Changes to a nanobody designed against a CAP domain-containing protein

The target is a CAP domain-containing protein from Chitinophagaceae.

Target sequence: MKSFLLFFPLFLFIFPHTTVPNLNAEEPEPKPVNKKQLLQLVNQVRQKGCQCGDTYYPATTPLAWNAQLEQAALVHSNDMYANNYFSHASKDGSKAGKRIDRTGYSWKTYGENIAFGYRTEAEVVKGWVRSPGHCKNIMSKSFKEMGVARVGEYWTQVFATK

Starting nanobody, numbered sequentially rather than by an antibody scheme: QVQLVESGGGSAQPGGSLRLSCAVSGSGTEIAFAGWFRQAPGKQRELVARIAAPNGYTNYADSVKGRFTISRDNGWNTVYLQSNSLKPEDSAVYYCNVAASARGSPDPHEYWGQGTQVTVSS

A model of the two together, with the target as the first chain:
Amino acid sequence: MKSFLLFFPLFLFIFPHTTVPNLNAEEPEPKPVNKKQLLQLVNQVRQKGCQCGDTYYPATTPLAWNAQLEQAALVHSNDMYANNYFSHASKDGSKAGKRIDRTGYSWKTYGENIAFGYRTEAEVVKGWVRSPGHCKNIMSKSFKEMGVARVGEYWTQVFATK
Amino acid sequence: QVQLVESGGGSAQPGGSLRLSCAVSGSGTEIAFAGWFRQAPGKQRELVARIAAPNGYTNYADSVKGRFTISRDNGWNTVYLQSNSLKPEDSAVYYCNVAASARGSPDPHEYWGQGTQVTVSS
């Protein structure tokens, strides 16, 4: 009698293995990005030059990481995640320049890339490089610094110069 | 100019199934994701399911996990929602949603269909 409880037969048939695809991928994961890897990946592209769609961009200077740009990126990725949208404009109507202002960073120029659904730093950078519009931002000689943040499936990359 | 047209809505019995389709038309764009939202009377629009373009990964609302499956054809001309084991609580207007950028632009826009009614009898 006690031996029949040891197998918990109730749970064997409650695991309908055919019904729940990808549920583990839906958990929010507010983990920090690998800054060193992102810088290396982006700067490898900038150092070599890149064909962005129909336009070749020659090699340019490496970017440095900036914590204020990272914070602006984090705020935006979190807002997109919390509110289920995908846009450069935040729910309050702010764009990247205003978000950067709120960190205390005084920009002369800025740019922003966003992405959805990439699982790794290498994947998101490759995805941006293959997209002509995002590739142009990565290759812009107008930027000196960047920051990146991920919340759930949402990635935000912010570029600027003082 | 992305346009989305939903179809496949209608009435179902509890435990029944419906397959929703979203025809995606428009000039050359880079799609980031497609999804389905729903809105019942007196409620806010809620995410039902989303599929990411880069890797095909899917996300589902807890209320539909294990019952609904989002998919698309290879060209992103049609997005589907297979809705199984339907409950009266699934009754809503279902909206197709696509996030896409014009080619050469880093600026995505979200597009919405006009919606299709799903009604599950009590």

All structures and effects on binding are a computational model's estimates, not measurements.

Introducing E110A into the binder's CDR3 sharply lowers its predicted affinity. E110 hydrogen-bonds to the backbone of target F86, whereas alanine makes no lasting contact and the binder shifts. The carboxylate probably anchors CDR3 to this target loop.

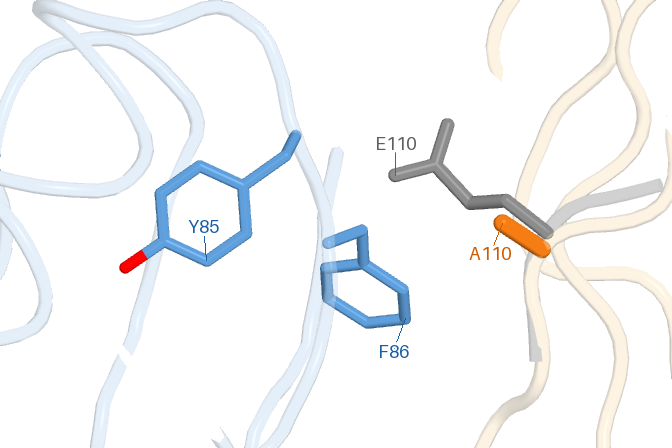
Binder change E110A near target Y85 and F86, with the old side chain gray, the new one orange and target residues blue. In every panel, a dashed line is a polar contact in that particular model; only those that persist from model to model count as bonds in the text.

Judged against the starting design, the P106N mutant has a firmer predicted hold. Like proline, this CDR3 asparagine lies against target G133 and H134 and bonds through its backbone to target H88. It adds a hydrogen bond to the backbone of target E112, while binder D107 loses its bond to target H88. A polar, less rigid residue may suit this histidine-lined spot. This mutant becomes the working design.

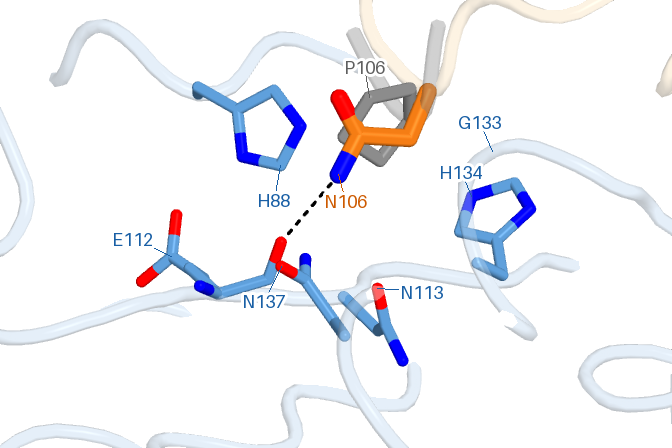
P106N near target H88, E112, N113, G133, H134 and N137, with the old binder laid onto the new pose.

The predicted effect of P54L in CDR2 with P108W in CDR3 is much weaker binding. L54 keeps proline's contact with target Y118. W108 still meets target F86 and I114, and adds contact with H134 and a backbone hydrogen bond to S87. These gains do not explain the decline, which could come from losing either proline's hold on loop shape.

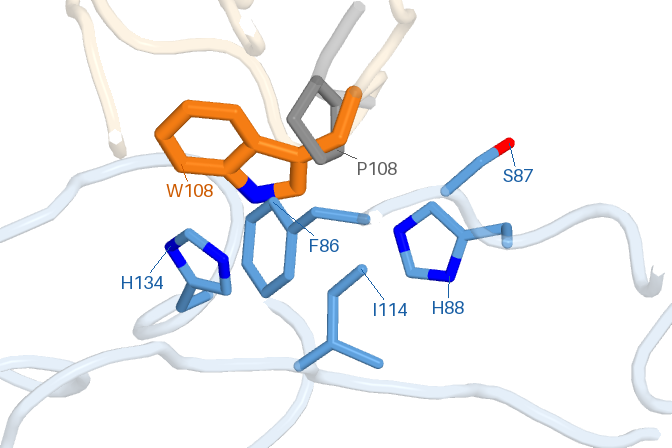
P108W near target F86, S87, H88, I114 and H134.

Introducing F33W in CDR1 together with P108F is expected to lower binding greatly. W33 adds target Y85 to the original contacts with F86 and F116, while F108 keeps target F86 but trades I114 for H134. The larger rings may fit this hydrophobic patch poorly, although their effects cannot be separated.

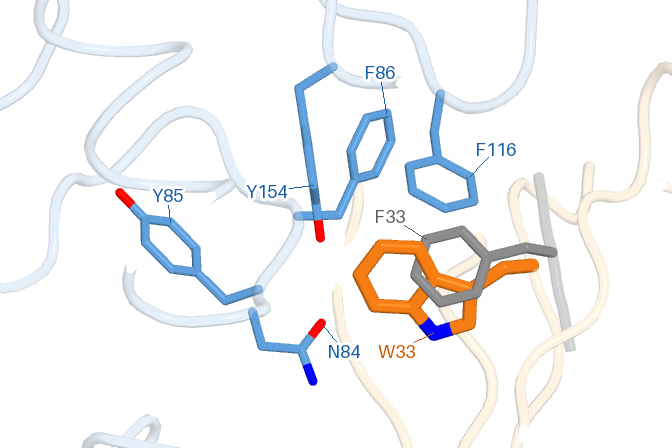
F33W near target N84, Y85, F86, F116 and Y154.

The P54I mutant is predicted to be affinity-reducing. Isoleucine touches target G117 as well as Y118, but the binder moves. Contacts form elsewhere, while the hydrogen bonds from binder E30 to target S131 and binder N106 to target E112 disappear. In this background, the rearrangement seems to cost more than it returns.

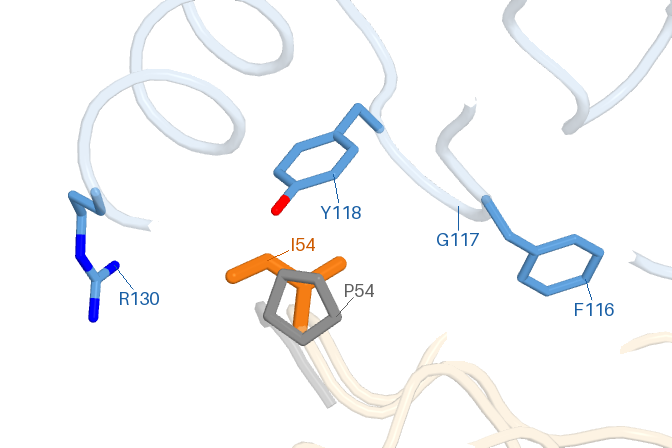
P54I near target F116, G117, Y118 and R130.

Introducing F33Y leaves predicted affinity about the same. Tyrosine sits against target F86 and F116 as phenylalanine does, suggesting that the shared ring is what counts. The binder's E30 and N106 bonds to target S131 and E112 vanish here too, at no evident cost. The working design keeps F33.

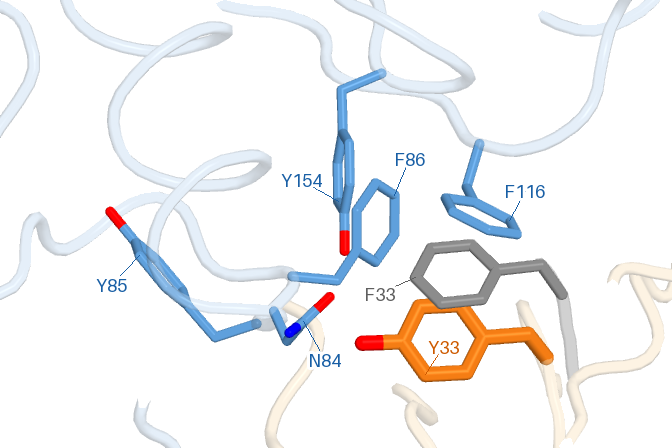
F33Y near target N84, Y85, F86, F116 and Y154.

Against the working design, the N55T mutant's modelled hold is neither firmer nor looser. Both CDR2 side chains hydrogen-bond to the backbone of target G117, so either small polar group appears sufficient. N55 is retained.

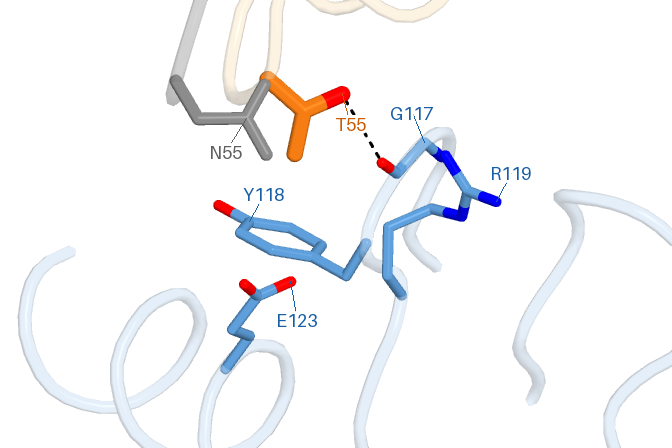
N55T near target G117, Y118, R119 and E123.

The computed effect of P54M with N55H is far weaker binding. Methionine preserves contact with target Y118, but histidine loses the bond to target G117 and only grazes E123, and the binder shifts. The missing backbone bond is a plausible cause, though M54 may contribute.

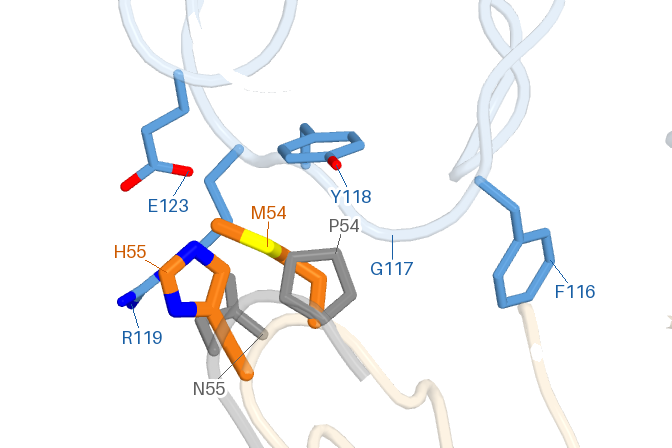
N55H and P54M near target F116, G117, Y118, R119 and E123.

Introducing E30G in CDR1 is expected to lower binding substantially. Glutamate's hydrogen bond to target S131 goes, glycine makes no consistent contact, and the binder settles differently. Since the F33Y mutant loses that bond harmlessly, extra flexibility in CDR1 may be the greater problem.

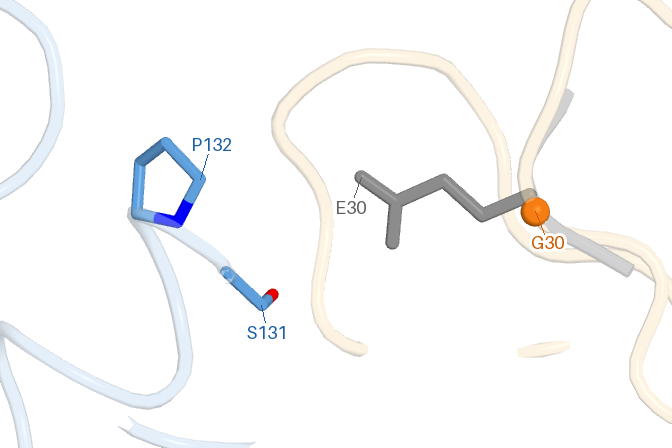
E30G near target S131 and P132.

The A99D mutant is predicted to be strongly affinity-reducing. Alanine in CDR3 just brushes target F86, and with aspartate no reliable bound arrangement emerges, so its contacts are unknown. A charge beside that aromatic ring may be unfavorable.

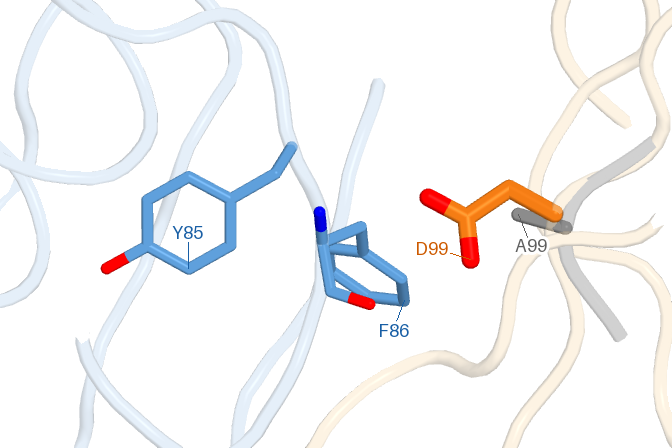
A99D near target Y85 and F86, with the mutant laid onto the earlier design's pose.

Introducing A99Y lowers predicted affinity. Tyrosine makes fuller contact than alanine, resting on target Y85 and F86. However, binder E110 loses its packing against target Y85, framework F37 leaves target N84, and the E30 bond to target S131 is lost. The ring seems to displace useful neighbors, so the working design keeps A99.

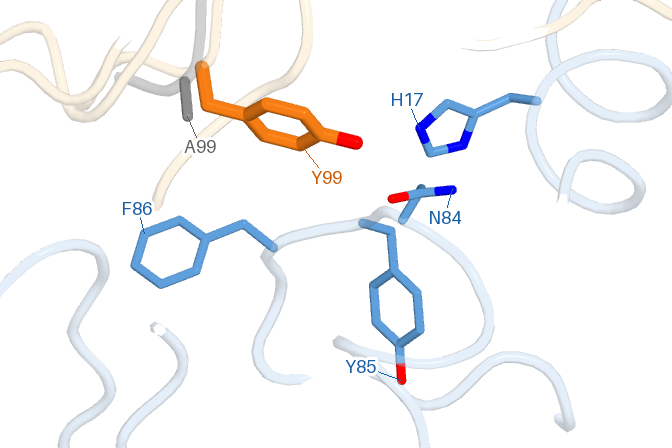
A99Y near target H17, N84, Y85 and F86.

Judged against the working design, the R50N mutant has about the same computed hold. In CDR2, asparagine keeps arginine's contact with target F116 but not its hydrogen bond to N84. The binder shifts and brings its N59 against target E153, which may compensate. The positive charge appears dispensable, but the change is not adopted.

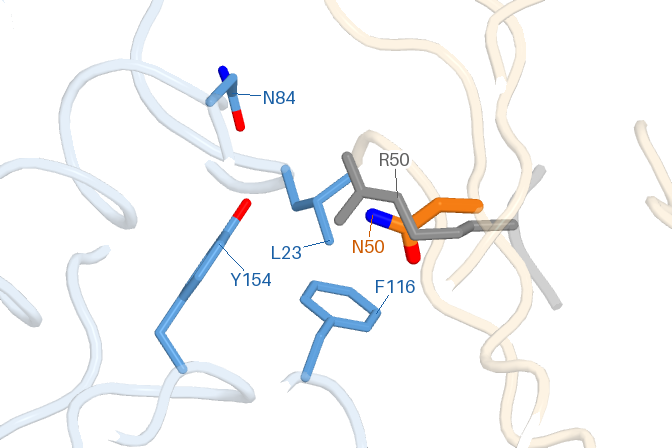
R50N near target L23, N84, F116 and Y154.

The expected effect of P54R with D107N is much weaker binding. R54 adds a hydrogen bond to the existing packing on target Y118, while CDR3 position 107 only skims target H88 before and after. Binder N106 and G104 gain hydrogen bonds, and binder E30 and R50 lose theirs to target S131 and N84. Both changes make the binder more positive, but the contacts identify no clear cause.

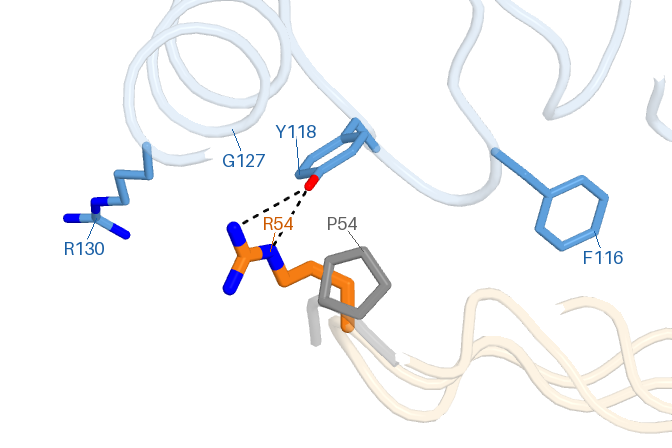
P54R near target F116, Y118, G127 and R130.

Introducing P54Y with E110D is expected to lower binding. Y54 still lies against target Y118, and D110 preserves both the packing on target Y85 and the bond to the F86 backbone. The binder shifts, perhaps to accommodate the larger ring or the shorter acid, but the retained contacts leave the decline unexplained.

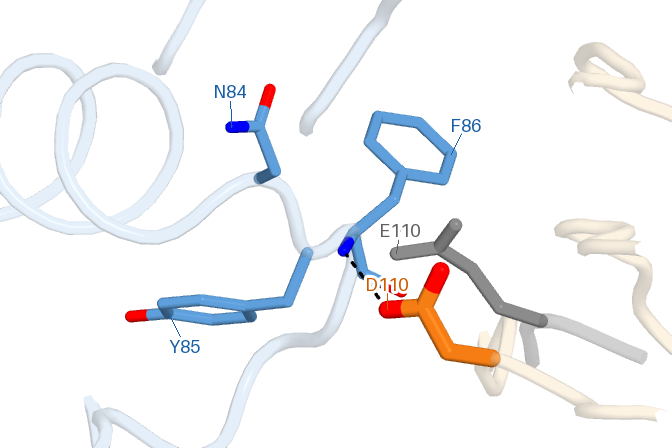
E110D near target N84, Y85 and F86.

The A32V mutant is predicted to be affinity-enhancing. Both CDR1 residues contact target F86, and valine's extra methyl groups probably fill the space beside the ring better. Binder G104 gains a backbone-to-backbone hydrogen bond with target G133, while the binder's E30 and R50 bonds to target S131 and N84 are lost. V32 joins N106 in the working design.

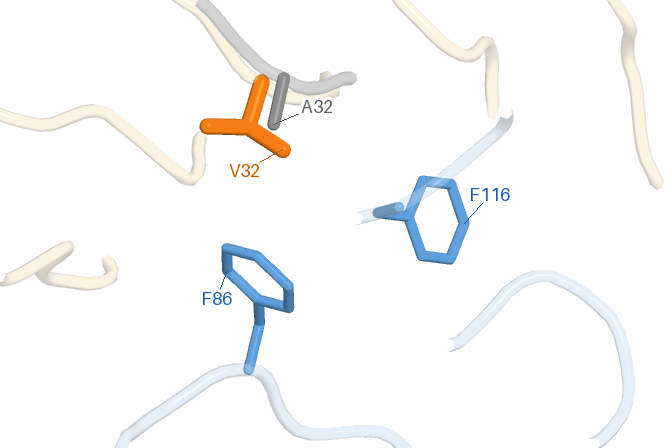
A32V near target F86 and F116.

Introducing P54I with D107E raises predicted affinity. Isoleucine again extends contact from target Y118 to G117, while E107, like aspartate, hardly reaches target H88. The binder shifts so that its framework L47 meets target N84 and its R50 bonds to that residue's backbone. P54I alone was unfavorable earlier, so the gain may depend on E107, on V32 or on their combination with I54. Both changes enter the working design.

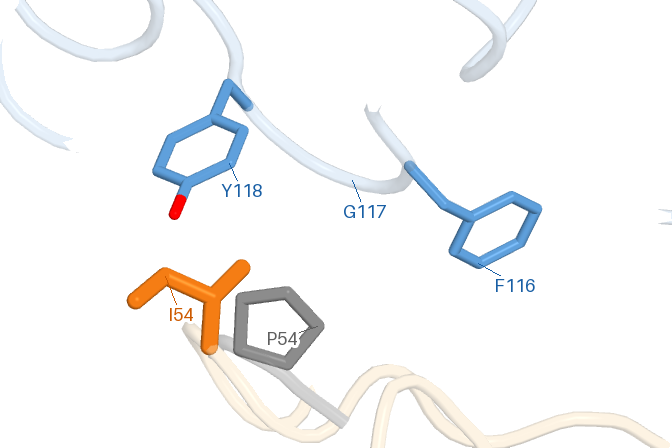
P54I near target F116, G117 and Y118.

Against this working design, the mutant carrying N59S and P108G has a far looser modelled hold. In CDR2, serine gives up a marginal contact with target E153. Glycine loses proline's packing on target F86 and I114, only grazing F86 and S87, and the repositioned binder loses its G104 bond to target G133. P108G removes more contact and is the likelier cause, though it is not tested alone.

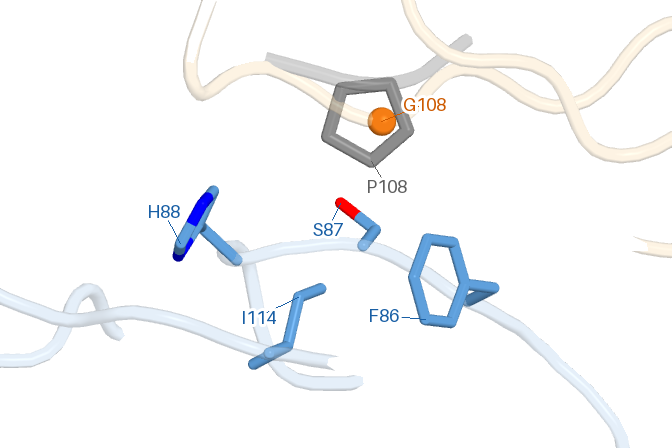
P108G near target F86, S87, H88 and I114.

The predicted effect of V32A with N106P is much weaker binding. These changes restore two starting residues. V32 by now touches both target F86 and F116, whereas alanine reaches only F86. Proline keeps asparagine's contacts with target H88, G133 and H134, but the binder shifts and its G104 bond to target G133 disappears. The decline agrees with the separate gains from A32V and P106N.

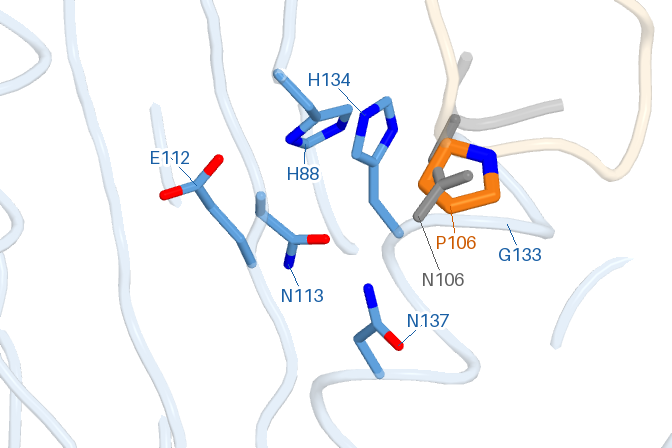
N106P near target H88, E112, N113, G133, H134 and N137.

The best design overall carries A32V, P54I, P106N and D107E. Its interface is modelled with confidence, and its predicted binding is far stronger than that of the starting nanobody.

Final sequence: QVQLVESGGGSAQPGGSLRLSCAVSGSGTEIVFAGWFRQAPGKQRELVARIAAINGYTNYADSVKGRFTISRDNGWNTVYLQSNSLKPEDSAVYYCNVAASARGSNEPHEYWGQGTQVTVSS

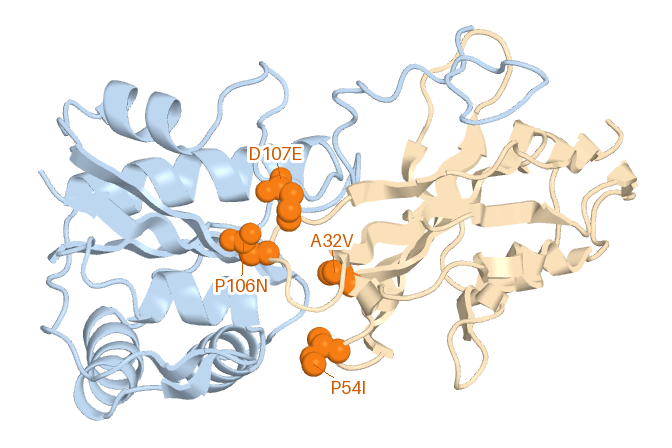
The final complex, with the target pale blue, the binder pale orange and side chains that differ from the start as orange spheres.

The predictions favor close hydrophobic cover of target F86, I114 and F116. On the binder, this means valine at 32, phenylalanine or tyrosine at 33, and compact residues at 99 and 108, where alanine and proline fare best. They also favor polar groups that reach the target's backbone: glutamate at 110 for target F86, and asparagine or threonine at 55 for target G117. Asparagine is preferred to proline at 106, beside target H88, G133 and H134, although its bond to target E112 does not persist. Isoleucine at 54, against target G117 and Y118, is favored only in the design that also has V32 and E107, while position 50 accepts arginine or asparagine.

The predictions argue against alanine at binder position 110, glycine at 30, and aspartate or tyrosine at 99. Replacing P108, or placing leucine, methionine, arginine or tyrosine at 54, also fares poorly, though only paired changes test these. Larger side chains often add contacts while predicted binding falls, so this target appears to reward fit more than bulk.